Designing a minibinder for a DUF2987 domain-containing protein

How can a small protein cover greasy side chains while satisfying the charges and backbone groups beside them? This site on a DUF2987 domain-containing protein from Rhodobacterales poses that problem where a helix meets a strand. All structures and binding effects described here are computed, and none has been measured.

Target sequence: MSIKAAITALALLGFAPAAQSQDASFSFNLFSYEGAYLNRIFRFNADYTAKYNIPIDVPFALQIPVRSDVELIADGRPSGGIVKFTFATKDPSGRKFIENFHVIDASFPIPQGSSDPMPIRLQSAAKALTQSAYPSAVQGFTDAKIISTLEIAVNGMRAVELLGTYTDPSNGPMVLQLVAIPHPDRAESYFILHNINRTLVPMSGPEQLPETLGGRVLDSFTYE

Starting 64-residue binder: MKTNLEKLKEILKEYGMPEEALGLENAEVTKMEVEEYEDGDLRVPFRLKTKDGVKDYVIFLIKK

Predicted structure:
Amino acid sequence: MSIKAAITALALLGFAPAAQSQDASFSFNLFSYEGAYLNRIFRFNADYTAKYNIPIDVPFALQIPVRSDVELIADGRPSGGIVKFTFATKDPSGRKFIENFHVIDASFPIPQGSSDPMPIRLQSAAKALTQSAYPSAVQGFTDAKIISTLEIAVNGMRAVELLGTYTDPSNGPMVLQLVAIPHPDRAESYFILHNINRTLVPMSGPEQLPETLGGRVLDSFTYE
Amino acid sequence: MKTNLEKLKEILKEYGMPEEALGLENAEVTKMEVEEYEDGDLRVPFRLKTKDGVKDYVIFLIKK
Repeated sequence: MSIKAAITALALLGFAPAAQSQDASFSFNLFSYEGAYLNRIFRFNADYTAKYNIPIDVPFALQIPVRSDVELIADGRPSGGIVKFTFATKDPSGRKFIENFHVIDASFPIPQGSSDPMPIRLQSAAKALTQSAYPSAVQGFTDAKIISTLEIAVNGMRAVELLGTYTDPSNGPMVLQLVAIPHPDRAESYFILHNINRTLVPMSGPEQLPETLGGRVLDSFTYE
Repeated sequence: MKTNLEKLKEILKEYGMPEEALGLENAEVTKMEVEEYEDGDLRVPFRLKTKDGVKDYVIFLIKK
């Protein structure tokens, strides 16, 4: 097992929106924003881990989108061994969850003696996402289902994406995007857990994933 | 003789996967290969042509 179920279960215990007023008429639509996006670089490396006195792990970098109507609640400091980002509305009557983006330790073993290990590593990743990470991430949601498992590219790195859907009692219909990204040179790697509140992010299909907040973060992900 | 689209739909059903995310209505599937791993998992590259354009996919299907 290259992905730990306990870490995945903790990833789902993040932000819960305040219960008040979220059933009032909401006008937030992520795609209606017309202002500028800024990007903030986040690096997880030896300097970062020393600064916060946390264990050293495989270094990576990503960029966080910043826009005037969205607040970053969790900003990358690890919690429970998971690097977490959480995006919420700036609603004075109560914050509403938009998306989260978690970077979670994984391992995709490199088979010994293989001249081309990536096909086996990608199969292992697809199996781990399907049989372990997704079931753990949606535990307790009776309408949860996987809708696709695809090979994709993340900054030229081969990766596996699992898309699923479920309904959260507090947030309503959700999309879950899991992305396993085998490190090109070592077994130690990460997978991404990205939840999207479909009420606030009204995607018409998977083709709009790159325009979500977490989709923008994913497009900037790289191992360093 | 079954088309690539018909074969793809059969494999998706066999592995318990839905069609919805792929947008297969009125689509043409070309360049389809079924690559089988030793344990029965599949990797299926193909090209999907729809009225919206052409896109290359690679799907994984995991045996239960």

The site's helix spans P119 to Q131 and its strand K145 to E151, with R158 and V160 alongside. Each round makes substitutions in the current lead, the best binder so far.

1. What do E25K, Y37F, D41S and F60Y do together? Binder E25 has no steady contact, Y37 and D41 hydrogen-bond to the target helix, and F60 lies between helix and strand.

Prediction: Computed binding goes down sharply. Y60 gains a hydrogen bond to target E151, but positions 37, 39 and 41 lose theirs to the helix, which may outweigh it.

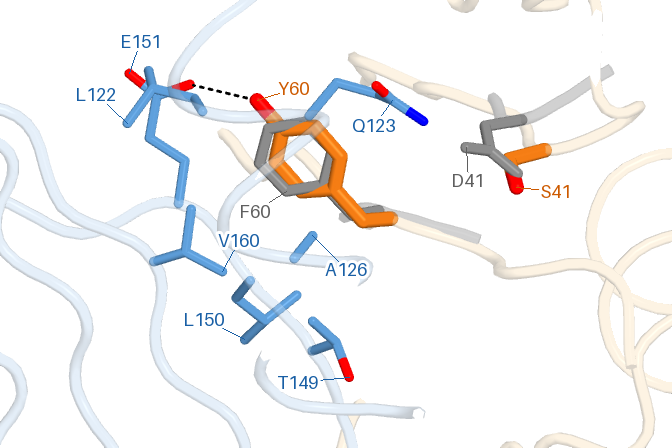
F60Y and D41S (old side chains gray, new orange) with target residues in blue, including L122, Q123 and E151. Only one of the repeated predictions is pictured each time, with dashes for its possible hydrogen bonds; the text follows the consensus of the predictions, so the two can differ.

2. What about D41A alone? Binder D41, on a strand, hydrogen-bonds to target Q123 and forms a salt bridge with K127.

Prediction: Computed binding goes down. Alanine only grazes Q123, and binder Y37 and D39 also lose hydrogen bonds, suggesting that the carboxylate steadies a wider polar network.

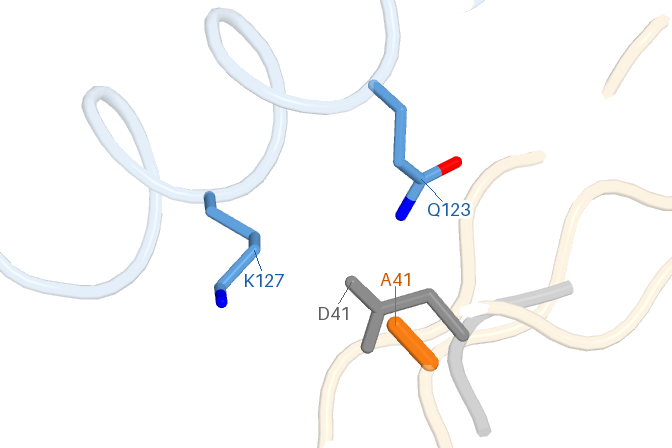
D41A beside target Q123 and K127.

3. How does Y37F fare alone? Binder Y37 touches target P119, I120 and Q123 and hydrogen-bonds to the P119 backbone.

Prediction: Computed binding holds about level, and the current lead stays. Phenylalanine still meets I120 and Q123, so the hydroxyl seems dispensable.

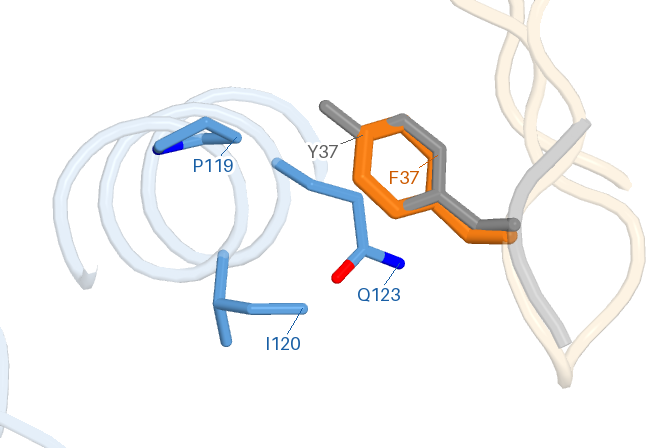
Y37F with target P119, I120 and Q123.

4. What follows from L22F? Binder L22, in a loop, only brushes target L150.

Prediction: Computed binding goes up, making this the current lead. F22 rests against L150, probably because the larger ring reaches nonpolar surface that leucine left uncovered.

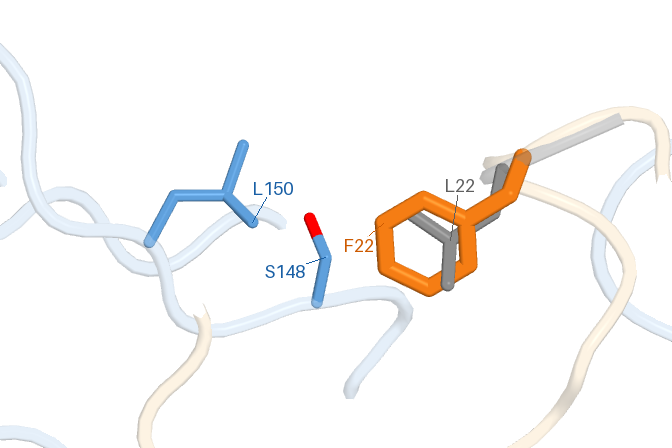
L22F in overlaid designs, near target S148 and L150.

5. How do E20A, A21P, F60R and I62V combine? Binder E20 has no steady partner, A21 touches target I147, F60 contacts a patch including L122, A126 and V160, and I62 lies along the target helix.

Prediction: There is a steep fall in computed binding. The binder docks differently, with R60 and V62 meeting target Y37 and G35. Arginine's charge plausibly suits the original greasy patch poorly, though its effect is not isolated.

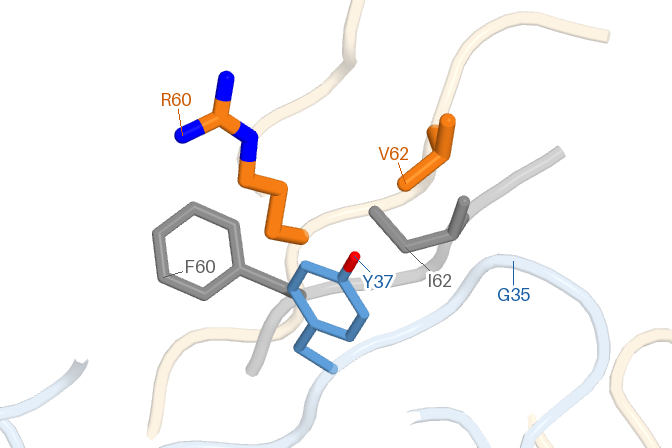
F60R and I62V in overlaid designs, with target G35 and Y37.

6. Where do K31N, Y37F, R43E and I59A take the design? Binder K31 has no steady contact, Y37 meets the target helix, R43 forms a salt bridge with target E151, and I59 touches L150.

Prediction: Computed binding goes far down. The binder sits differently, and none of the new residues makes a firm contact. Repulsion between binder E43 and target E151 is one possible cause.

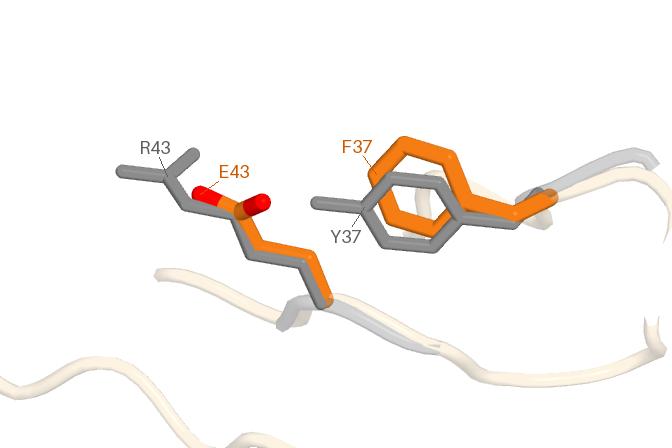
Y37F and R43E in overlaid designs, with no target residue close enough to draw.

7. What happens with M17L, P18I, Y37Q and V58Y? Binder M17 and P18 cover target I146 to S148, Y37 meets the helix, and V58 shares a backbone hydrogen bond with target E151.

Prediction: Computed binding drops heavily. No reliable placement emerges, so contacts cannot show which substitution is responsible.

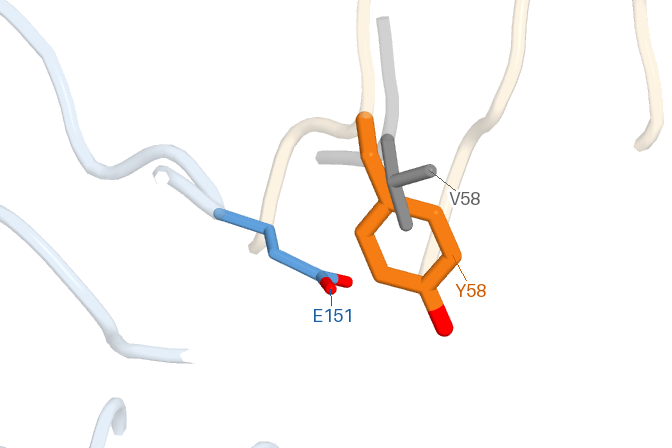
V58Y with target E151.

8. What does F60L do? Binder F60 contacts target L122, A126, E151 and V160, among others, and its backbone hydrogen-bonds to T149.

Prediction: Computed binding is little changed, and F60 is retained. Leucine loses L122 but keeps A126, E151, V160 and the backbone bond, so a smaller hydrophobic side chain apparently suffices.

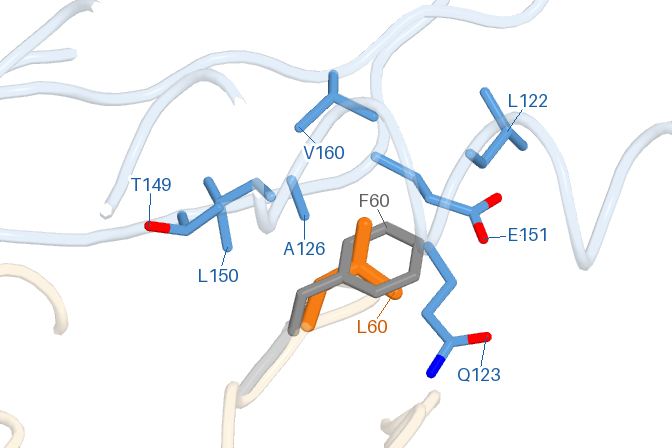
F60L among target residues including L122, A126, T149 and V160.

9. What comes of M17H, E20Y, Y37R and D39H? Binder M17 touches the target strand, E20 has no steady partner, Y37 meets the helix, and D39 bonds to target Q123 and K127.

Prediction: Computed binding goes down a long way. Y20 gains a hydrogen bond to target K145, but position 39 loses both polar links and binder D41 releases Q123. Disrupting that network may be the main cost.

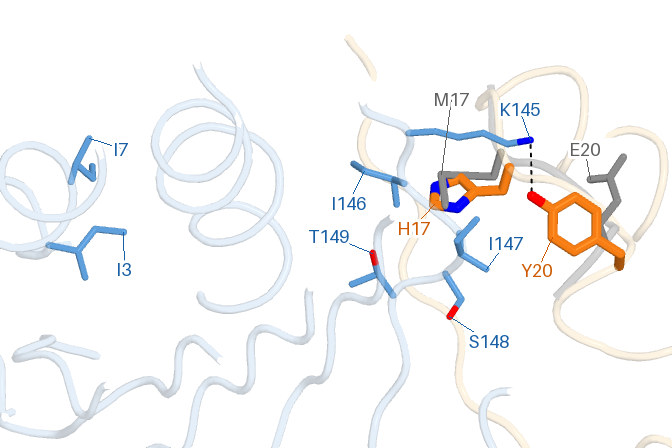
E20Y and M17H with target residues including K145, I147 and S148.

10. How does the binder respond to I11L, G23N, Y37F and I59P? Its I11 and G23 make no steady contact, Y37 meets target P119, I120 and Q123, and I59 touches L150.

Prediction: Computed binding goes up, and all four substitutions enter the current lead. F37 touches P119 and Q123, P59 keeps L150, and L11 and N23 stay off the interface. The contacts do not explain the gain. Proline might stiffen the loop between binder V58 and F60, whose backbones pair with the target strand, but no substitution can be credited alone.

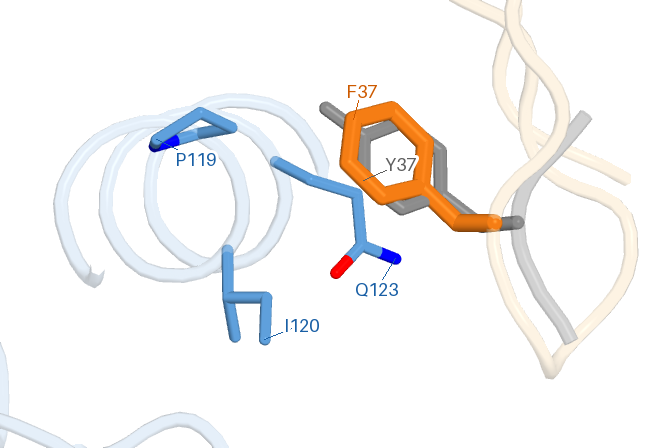
Y37F beside target P119, I120 and Q123.

11. What is the effect of P18Y? Binder P18, in a loop, rests against target K145 and I147.

Prediction: Computed binding goes down. Tyrosine keeps K145 but exchanges I147 for I146. Proline's compact ring may fit I147 better, or help shape the loop.

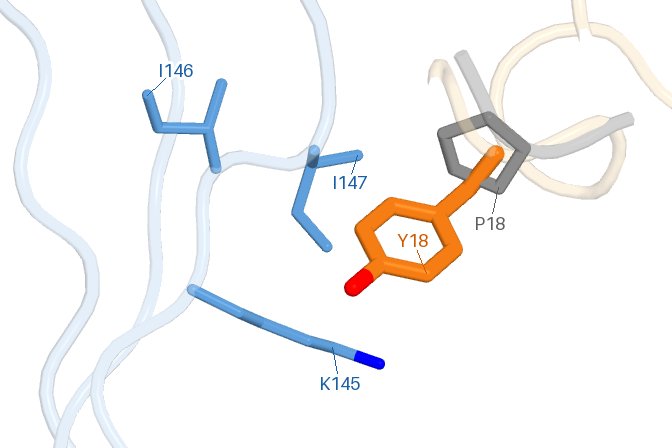
P18Y with target K145, I146 and I147.

12. What about M17F, P18K, F37W and D41G? Binder M17 and P18 lie on the target strand, F37 touches target P119 and Q123, and D41 bonds to Q123 and K127.

Prediction: A large drop in computed binding follows. The binder shifts: W37 meets Q123 and K127, K18 only skims target I147, and F17 and G41 lose steady contact. Removing the carboxylate probably contributes, as in round 2.

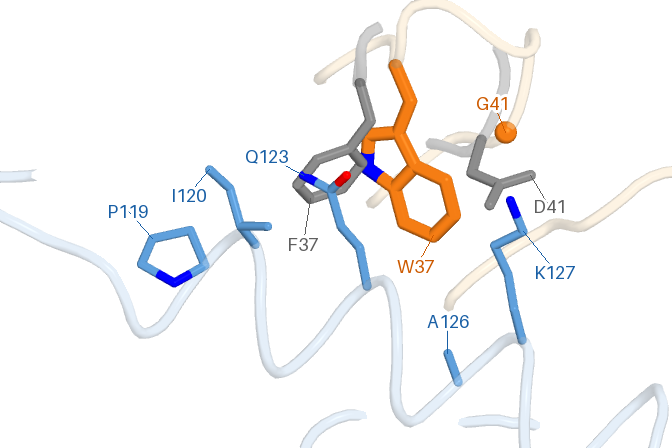
F37W and D41G with target residues including P119, Q123 and K127.

13. How do F37H, E38D, R43L and F60R fare? Binder F37 meets the target helix, E38 has no steady contact, R43 pairs with target E151, and F60 occupies the greasy patch.

Prediction: Computed binding goes down sharply, leaving the binder's position uncertain. A lost salt bridge and a charge facing nonpolar surface are both plausible causes.

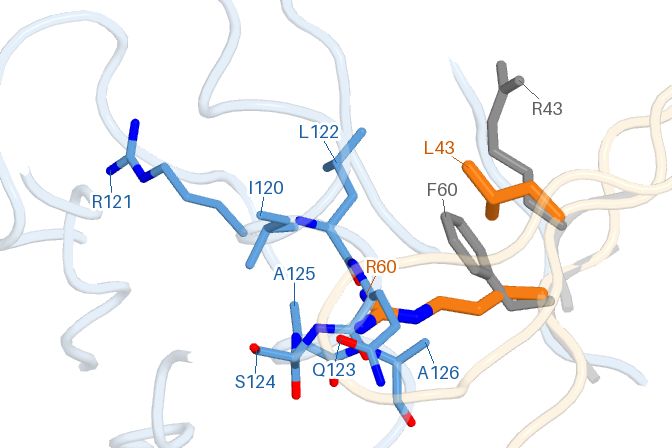
F60R and R43L overlaid on the earlier design, with target I120 through A126.

14. What does R43E do by itself? Binder R43, on a strand, pairs with target E151 but also lies near the like-charged R158.

Prediction: Computed binding falls steeply, and no dependable arrangement is found. Complementing E151 appears to matter more than relieving repulsion from R158. This reversal could also account for round 6.

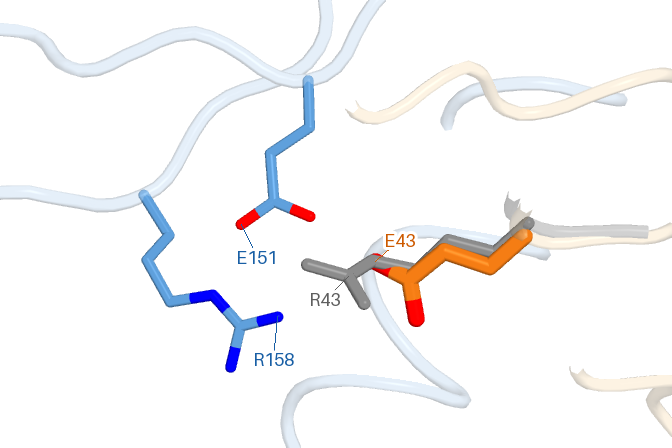
R43E overlaid on the earlier design, with target E151 and R158.

15. What results from E38F, D39S, R43L and F60P? Binder E38 has no steady partner, while D39 bonds to target Q123 and K127, R43 to E151, and the F60 backbone to T149.

Prediction: Computed binding goes far down, and the binder cannot be placed reliably. Serine and leucine cannot form salt bridges, and proline has no backbone NH to donate, so several losses may add up.

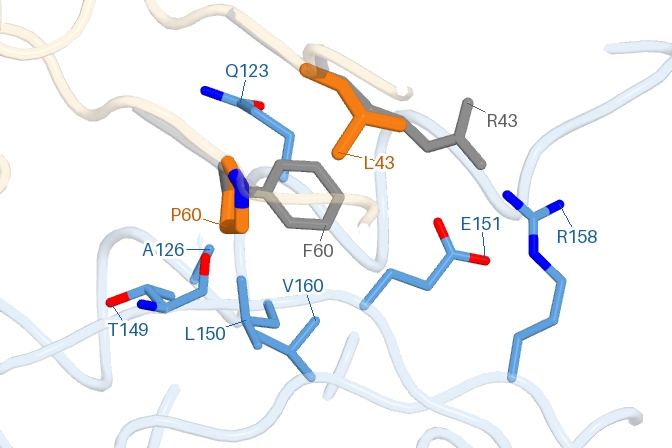
F60P and R43L overlaid on the earlier design, with target residues including T149, E151 and R158.

16. How do L5K, N23D, D41S and P59A play out? Binder L5 and N23 lack steady contacts, D41 bonds to target Q123 and K127, and P59 touches L150.

Prediction: Computed binding goes down greatly, despite some new contacts elsewhere. S41 and A59 scarcely reach the target, and binder F37 leaves target P119. Losing D41 is again a likely contributor.

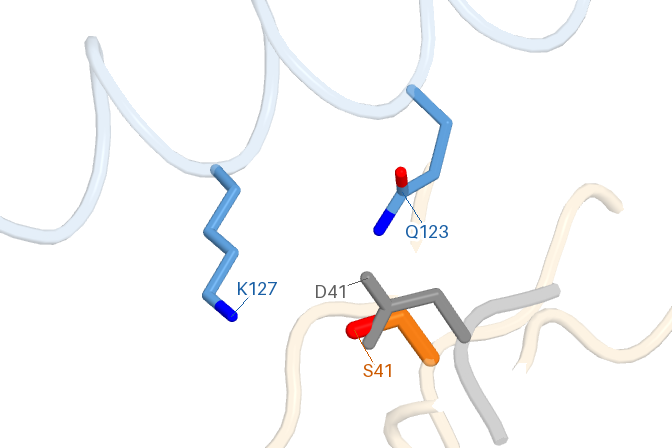
D41S with target Q123 and K127.

17. What does E20Q change? In the current lead, binder loop residue E20 forms a salt bridge with target K145.

Prediction: Computed binding stays about the same, and E20 remains. Glutamine makes no steady contact, suggesting that this bridge adds little, perhaps because water competes for both charges.

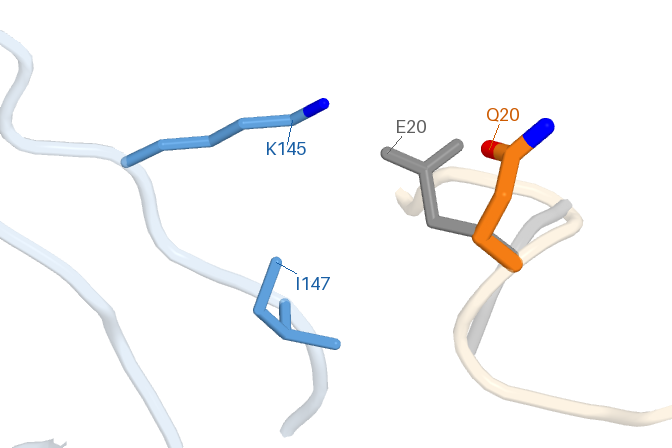
E20Q near target K145 and I147.

The best design overall comes from round 10 and carries I11L, L22F, G23N, Y37F and I59P. Its computed binding is far above that of the start, and its interface is predicted with confidence.

Final sequence: MKTNLEKLKELLKEYGMPEEAFNLENAEVTKMEVEEFEDGDLRVPFRLKTKDGVKDYVPFLIKK

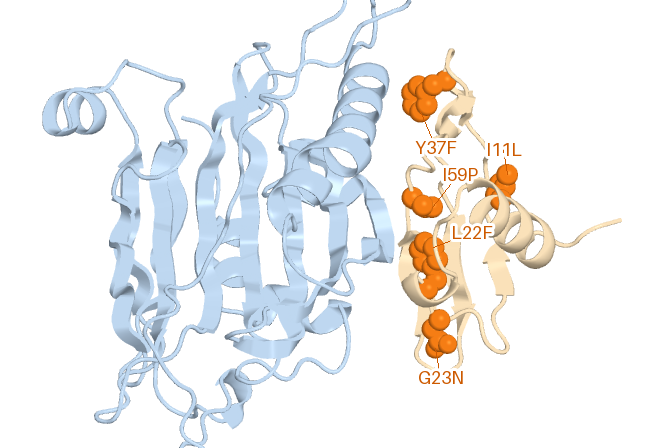
The final complex, with the target pale blue, the binder pale orange and side chains that differ from the start as orange spheres.

At the target helix, the predictions favor aspartates at binder positions 39 and 41, facing Q123 and K127, although only D41 is tested alone. Binder position 37 takes either phenylalanine or tyrosine. Between helix and strand, they favor a hydrophobic side chain at position 60, phenylalanine or leucine, against target A126 and V160.

Along the target strand, they favor binder R43 opposite E151, an aromatic ring at 22 against L150, and proline at 18 against I147. Binder positions 58 and 60 supply backbone hydrogen bonds, while the charge at 20 seems optional. The predictions argue against an acid at 43, alanine at 41 and tyrosine at 18. Arginine or proline at 60 also looks risky, though that evidence comes only from combined substitutions.